# Shaping a nanobody against a sulfur carrier protein

The chemical problem at this site is that oily and polar groups lie side by side. Phenylalanine, methionine and leucine share a set of strands with charged residues and serine, flanked by loops, a helix and a flexible-looking tail. A binder has to cover the hydrophobic surface without stranding polar groups. The target is the molybdopterin synthase sulfur carrier subunit from Arenicella, and the binder is a 122-residue nanobody. All structures and binding effects here are computed, not measured, and may be mistaken.

Target sequence: MIKVRLFAHLRELAGTDTLEIPIGVMRTTGDLLDGLTPYAPSALIEALDDQSAMISVDQRYAGWEAPLHDGAEVGILPPVSGG

Starting nanobody: QVQLVESGGGLVQAGGSLRLSCAASGSISDIVMMGWYRQAPGKQRELVAVILDDGDSFYADSVEGRSTISSDNAKNTVYLQLSSLKPEDTAVYYCNALEPNPENPFQLEAYWGQGTQVTVSS

Modelled complex:
């Protein structure tokens, strides 16, 4: 299971501040959109589609090409330029 | 409109410490994230640390264990404590703040300070 923390306006788009999703076939943070799609509102998925959001793994900045492990805590933060 | 003013930069020897400050002023309504970024000559601006409105903080790997971001909400001020400084930490450090757009709260406006120079000598 992956714990996904949402911050700032992303909480409003998701309707929650936390989602738990199965790791499934995900291997990197680049797989997050596919992994989130069955569990998250389309508004959140659309806002994340351009990968401008900042991504953390276990409270360290990771970006969209970082490894994911089972039990990871993923943070999705607003982009540095806003949005 | 938000203005950000950085201070605390300077010249330090390797192994030393500095505390950077960033004070926000102006028409502040609801800053949801503040942070520090740095840019060394010839390199892209990179994240150092951010702090969210709930107090959670996140750090780049390059400064993990050597930096602490904190906030004083009463003064709308964010601090970055840097320790164990290395010559590769030499850069201009910029403060950043994100605030919801009043016309569309799902869009965030970004504000940047002027930057403060940190130089670490060997």
């Amino acid at each position: 299971m992956i714990k996904v923390r949402l911050f700032a306006h992303l909480r409003e788009l998701a309707g929650t501040d936390t989602l738990e999703i199965p790791i499934g076939v995900m291997r990197t943070t680049g797989d997050l959109l596919d992994g989130l799609t069955p569990y998250a509102p389309s508004a959140l998925i659309e806002a994340l589609d351009d990968q401008s959001a900042m991504i953390s793994v276990d409270q360290r900045y990771a970006g969209w090409e970082a490894p994911l492990h089972d039990g990871a805590e993923v943070g999705i933060l607003p982009p540095v330029s806003g949005g | 409109q938000v203005q950000l003013v950085e201070s605390g930069g300077g010249l330090v020897q390797a192994g030393g410490s500095l505390r950077l400050s960033c004070a926000a002023s102006g028409s502040i309504s609801d800053i949801v994230m503040m942070g520090w970024y740095r840019q060394a000559p010839g390199k892209q601006r990179e994240l150092v640390a951010v702090i969210l409105d709930d107090g959670d903080s996140f750090y780049a790997d390059s400064v993990e264990g050597r930096s602490t971001i904190s906030s004083d909400n009463a003064k709308n001020t964010v601090y970055l404590q840097l320790s164990s400084l290395k010559p590769e930490d030499t850069a201009v450090y910029y403060c950043n703040a994100l605030e919801p757009n009043p016309e569309n709260p799902f869009q965030l406006e970004a504000y940047w300070g002027q930057g403060t120079q940190v130089t670490v000598s060997s």

Numbering is sequential along each chain, not an antibody scheme. Each trial alters the incumbent, the best design so far, and is compared with it.

## CDR3 beside the helix

The first trial is F106Q+L108Q. Binder Phe106 rests on target Leu13, while Leu108 lies against target His9, Pro78 and Gly82 and makes a backbone hydrogen bond with Gly83. Predicted affinity increases, and this becomes the incumbent. Gln106 only grazes the target, but Gln108 keeps the backbone bond and adds a hydrogen bond to His9. An amide may suit that polar ring, although neither substitution is tested alone.

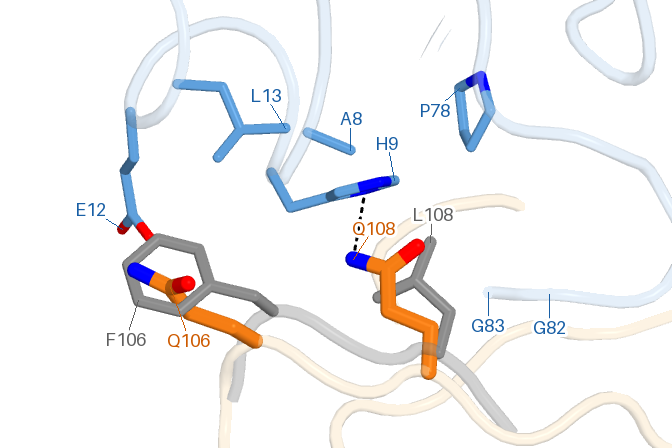
F106Q+L108Q near target His9, Leu13 and Gly83, with old side chains gray, new ones orange and target residues blue. In every panel, a dashed line is a polar contact in that particular model; the discussion ignores those that don't recur across predictions.

## CDR2 across the strands, with support from CDR3

Y59W changes binder Tyr59, whose backbone hydrogen-bonds to that of target Tyr61. Predicted affinity is about the same, so the incumbent stays. Trp59 keeps that bond, adds another to the backbone of target Gln59 and leans on Gln59 and Arg60. Extra contact does not necessarily bring a gain.

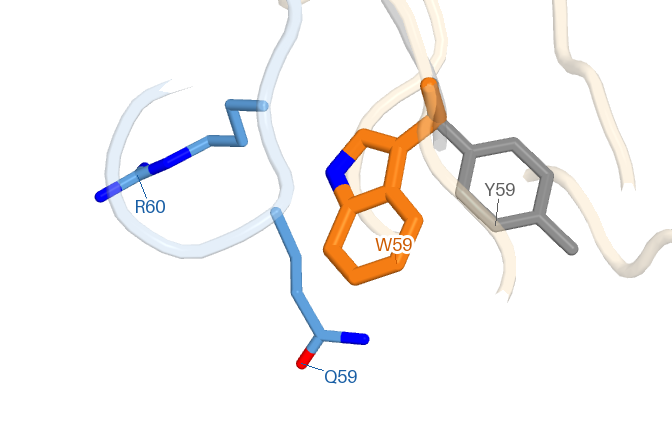
Y59W beside target Gln59 and Arg60.

In F58R+L98M, binder Phe58 starts against target Phe7, Ser56, Gln59 and Leu77, and Leu98 against Pro78 and Gly82. The variant is a far poorer predicted binder and is dropped. No reliable bound arrangement emerges. Burying arginine's charge on a partly oily surface is a plausible cause, but Met98 could contribute.

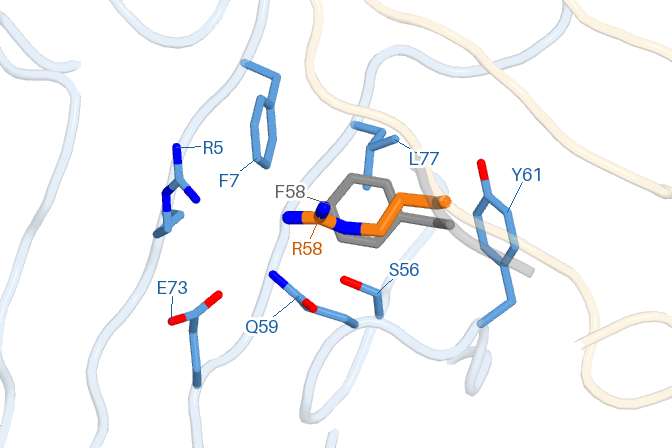
F58R with target Phe7, Ser56, Gln59 and Leu77.

Next comes D56Y+A110S. Binder Asp56 forms a salt bridge with target Arg5 and touches Phe7, while Ala110 meets target Ser81. This is a better predicted binder, and both substitutions are kept. Tyr56 lies against target Arg5, Phe7 and Gln59 and hydrogen-bonds to target Ser56. Binder Ser110 bonds to the Ser81 backbone. Nearby contacts shift too: binder Ser57 gains a hydrogen bond to target Gln59, and Gln108 loses its bond to Gly83. A ring with a polar tip may fit this mixed surface better than a small charge, though the pair shares the credit.

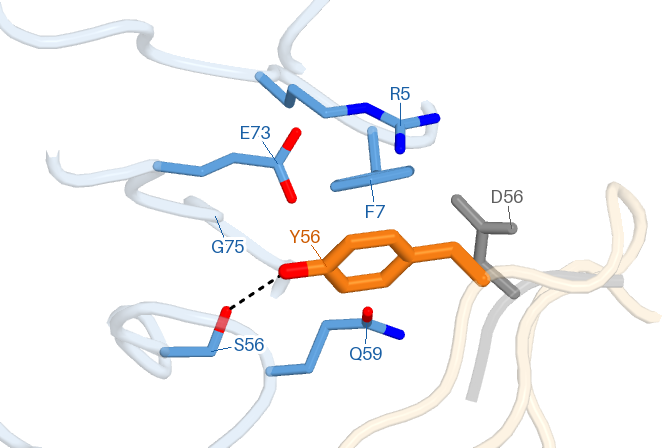
D56Y among target Arg5, Phe7, Ser56 and Gln59.

L52M alters binder Leu52, which sits on target Phe7 and Leu77. Predicted affinity increases, giving a new incumbent. Met52 touches the same residues, so the contacts alone do not explain the gain. Its unbranched, flexible chain may settle against them more comfortably.

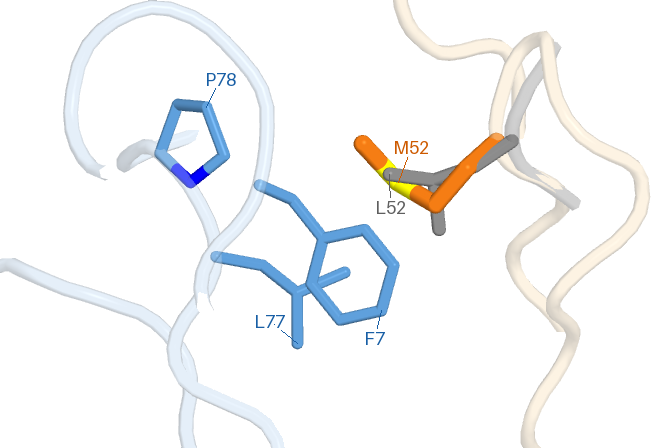
L52M beside target Phe7, Leu77 and Pro78.

M52E+Y56A changes both binder Met52, on target Phe7 and Leu77, and Tyr56, which spans those residues, Arg5 and Gln59 and bonds to target Ser56. Predicted affinity decreases sharply, and the incumbent stands. The model cannot place this variant with confidence. Glutamate would put a charge on hydrophobic surface, and alanine would uncover the area beside it. Either could be responsible.

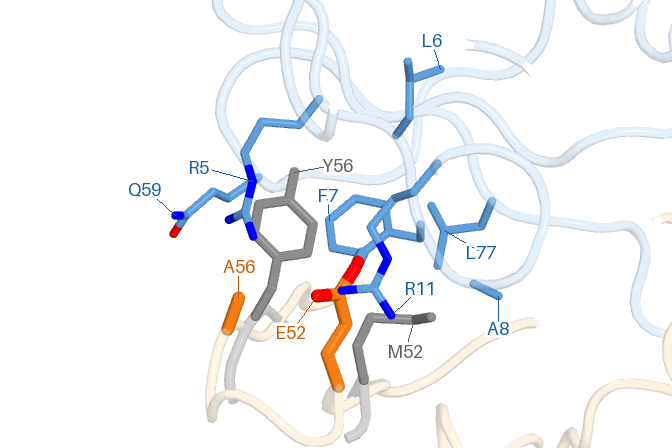
M52E+Y56A near target Arg5, Phe7, Gln59 and Leu77.

## CDR3 along the tail and helix

Binder Asn96 scarcely reaches target Val80, and N96Y enlarges it. The result, a poorer predicted binder, is set aside. Tyr96 does contact Val80, but binder Met33 loses touch with target Leu77. The ring may nudge the rest of the interface out of place.

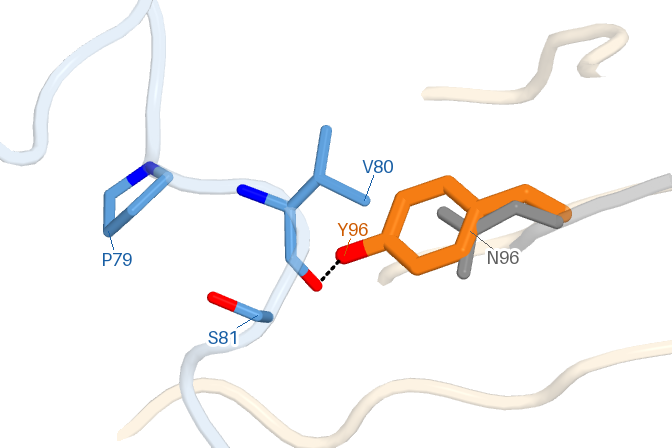
N96Y beside target Pro79, Val80 and Ser81.

P105L+Q108I replaces binder Pro105, which brushes target His9, and Gln108, which lies against His9 and hydrogen-bonds to it. Predicted affinity decreases, so neither is kept. Leu105 remains peripheral and binder Gln106 moves against His9, while Ile108 touches the histidine but cannot bond to it through its side chain. This fits a preference for an amide at 108, although losing proline could also loosen the loop.

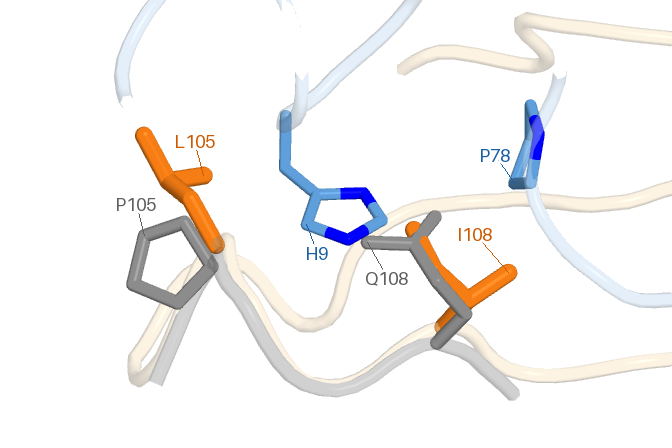
P105L+Q108I near target His9 and Pro78.

P105T+Q106S involves binder Pro105 and Gln106, both just within reach of target His9, with Gln106 also near Leu13. Predicted affinity is essentially unchanged, and the incumbent remains. Thr105 and Ser106 likewise only skim the helix, suggesting that this stretch carries little of the interface.

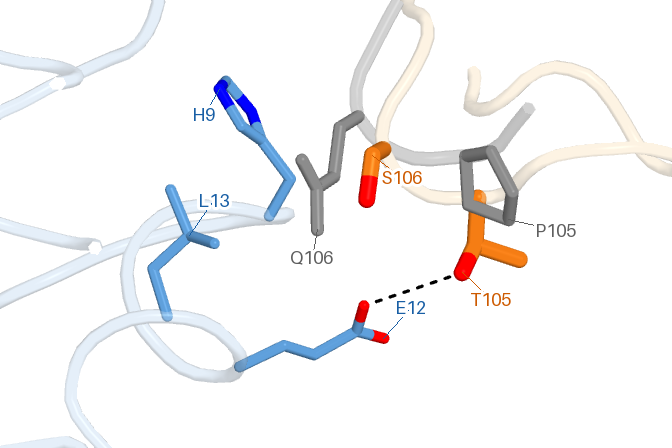
P105T+Q106S near target His9, Glu12 and Leu13.

## CDR2 between Phe7 and Tyr61

M52Y puts a ring where binder Met52 meets target Phe7 and Leu77. A far poorer predicted binder results, and it is discarded. Tyr52 keeps those partners and binder Asp53 gains a salt bridge with target Arg11, but binder Met33 loses target Met54 and Leu77. The rigid ring probably takes too much room and disturbs neighboring packing.

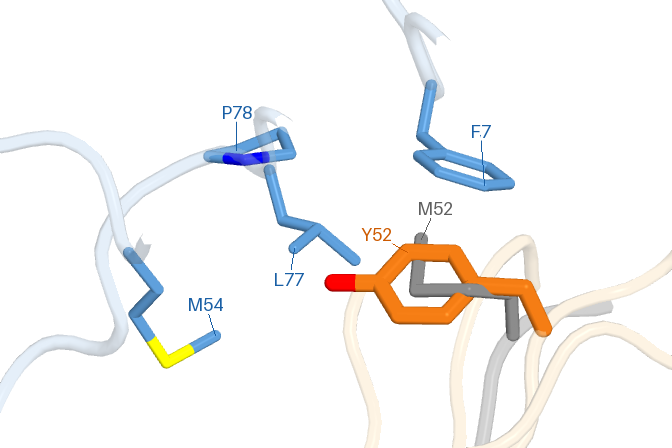
M52Y with target Phe7, Met54, Leu77 and Pro78.

In Y56H+Y59Q, binder Tyr56 starts with its broad contact around target Phe7 and its bond to target Ser56, while Tyr59 pairs with the backbone of target Gln59 and Tyr61. Predicted affinity decreases steeply, and the pair is rejected. The new glutamine preserves the backbone pairing. His56, however, retains only target Arg5 and Phe7. Binder Asp54 also loses its salt bridge to Arg5, and Ser57 its bond to target Gln59. The shorter reach of histidine is the likelier cause, though it is not isolated.

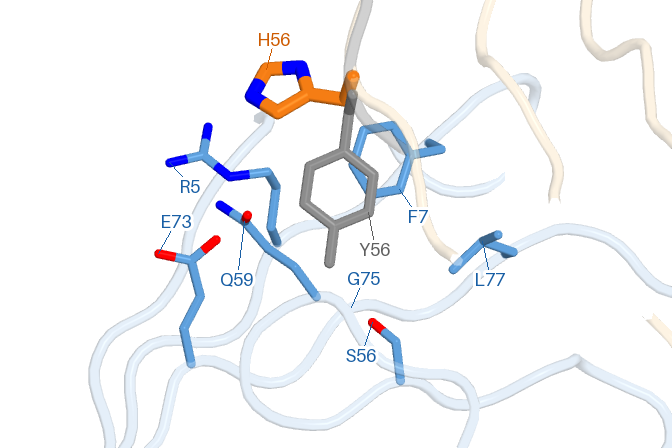
Y56H among target Arg5, Phe7, Ser56 and Gln59.

Y56F+Y59F removes the hydroxyls from the same binder tyrosines, of which Tyr56 uses its own to bond to target Ser56. This is a poorer predicted binder, so the tyrosines stay. Phe59 maintains the backbone pairing. Phe56 still covers target Arg5, Phe7 and Gln59, but loses Leu77 and the hydrogen bond. The hydroxyl at 56 therefore seems useful, with the caveat that both positions change.

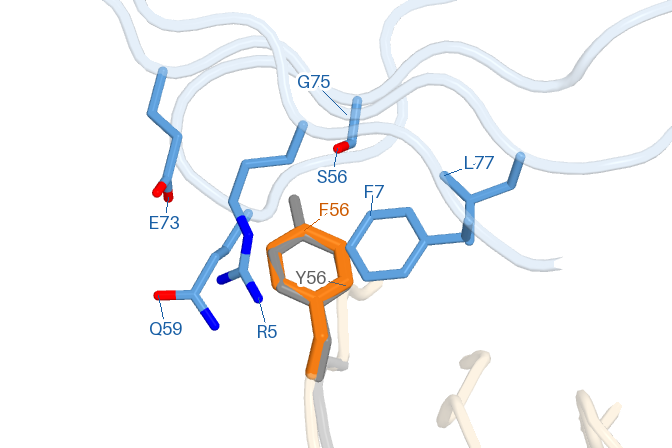
Y56F with target Arg5, Phe7, Ser56 and Gln59.

F58M alters binder Phe58, now surrounded by target Met54, Ser56, Gln59, Arg60, Tyr61 and Leu77. Predicted affinity increases, and the variant takes over as incumbent. Met58 keeps all these neighbors, while binder Met52 gains target Pro78 and Met33 gives up Leu77. A pliable chain may follow this surface more closely than a flat ring.

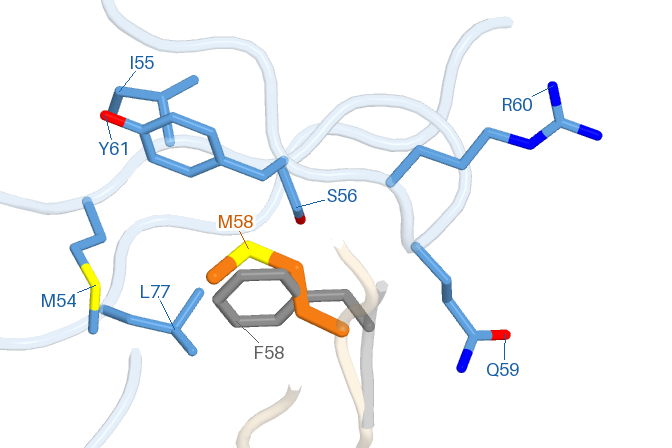
F58M among target Met54, Ser56, Gln59, Arg60, Tyr61 and Leu77.

Y59L takes the ring from binder Tyr59, which bonds through its backbone to target Gln59 and Tyr61. Predicted affinity holds about level, and the incumbent is retained. Leu59 makes the same bonds. Together with the tryptophan result, this suggests that the backbone does the work here.

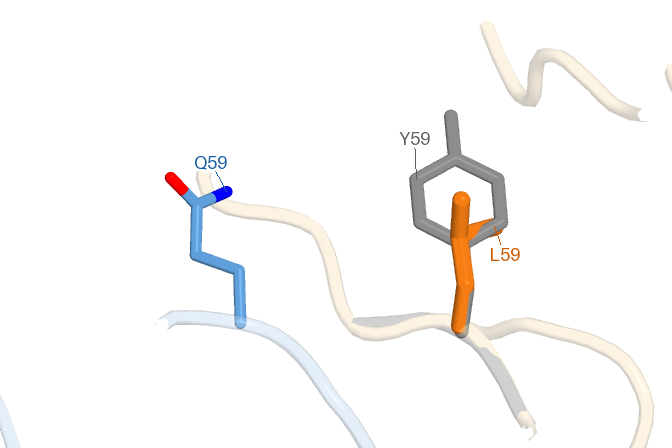
Y59L beside target Gln59.

In V50D+D54S, binder Val50 lightly touches target Met54 and Leu77, and Asp54 forms a salt bridge with target Arg5. The variant is a poorer predicted binder and is not adopted. Asp50 brings a charge near target Met54, while Ser54 gives up the bridge and merely grazes target Phe7. Both changes could be costly, and a new bridge from binder Asp61 to target Arg60 apparently does not compensate.

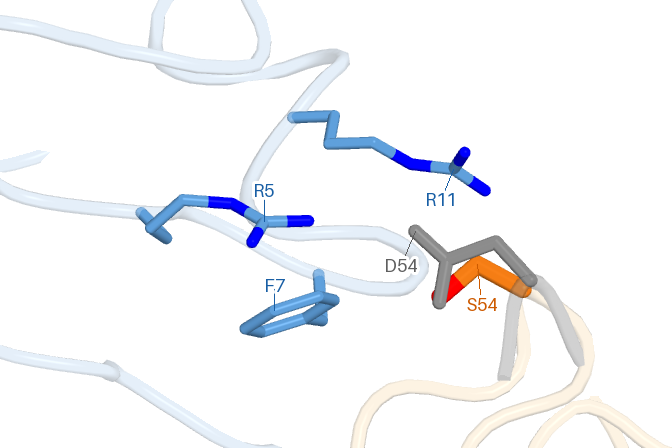
D54S near target Arg5, Phe7 and Arg11.

M58Y changes binder Met58, nestled among target Met54, Ser56, Gln59, Arg60, Tyr61 and Leu77. Predicted affinity decreases greatly, so methionine stays. Tyr58 loses target Met54, and binder Met52 loses target Pro78. Since phenylalanine is tolerated here, the added hydroxyl may crowd the site or be buried without a partner.

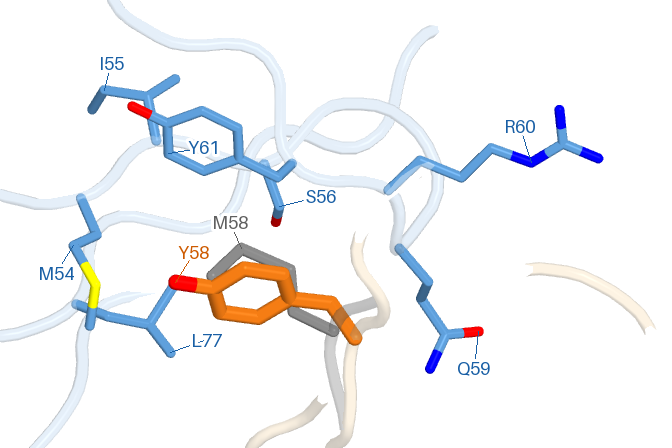
M58Y among target Met54, Ser56, Gln59, Arg60, Tyr61 and Leu77.

## What the target asks of a binder

The best design carries L52M+D56Y+F58M+F106Q+L108Q+A110S. It is a far better predicted binder than the starting nanobody, and its interface is modelled with confidence.

Final nanobody: QVQLVESGGGLVQAGGSLRLSCAASGSISDIVMMGWYRQAPGKQRELVAVIMDDGYSMYADSVEGRSTISSDNAKNTVYLQLSSLKPEDTAVYYCNALEPNPENPQQQESYWGQGTQVTVSS

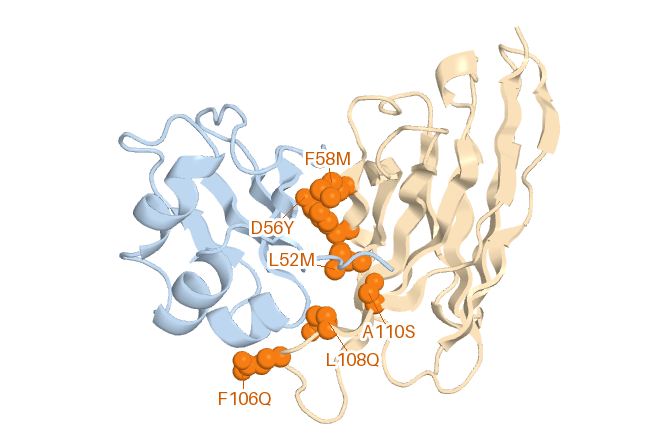
The final complex, with the target pale blue, the binder pale orange and side chains that differ from the start as orange spheres.

The predictions favor an interface centered on CDR2. The clearest preference, supported by single substitutions, is for flexible, hydrophobic methionine at binder positions 52 and 58, covering target Phe7, Leu77 and Met54 between them. Paired substitutions point to tyrosine at 56, with its hydroxyl reaching target Ser56, to aspartate at 54 facing target Arg5, and to glutamine at 108 beside target His9.

Binder position 59 contributes backbone hydrogen bonds and accepts tryptophan or leucine, while 105 and 106 tolerate small polar residues. Binder Tyr37 and Trp112 cover target Val80, and Glu64 pairs with target Arg60, but these framework residues are untested.

The predictions argue against tyrosine at binder positions 52, 58 and 96. Less directly, they also argue against charges at 50, 52 or 58 and against shortening the side chain at 56.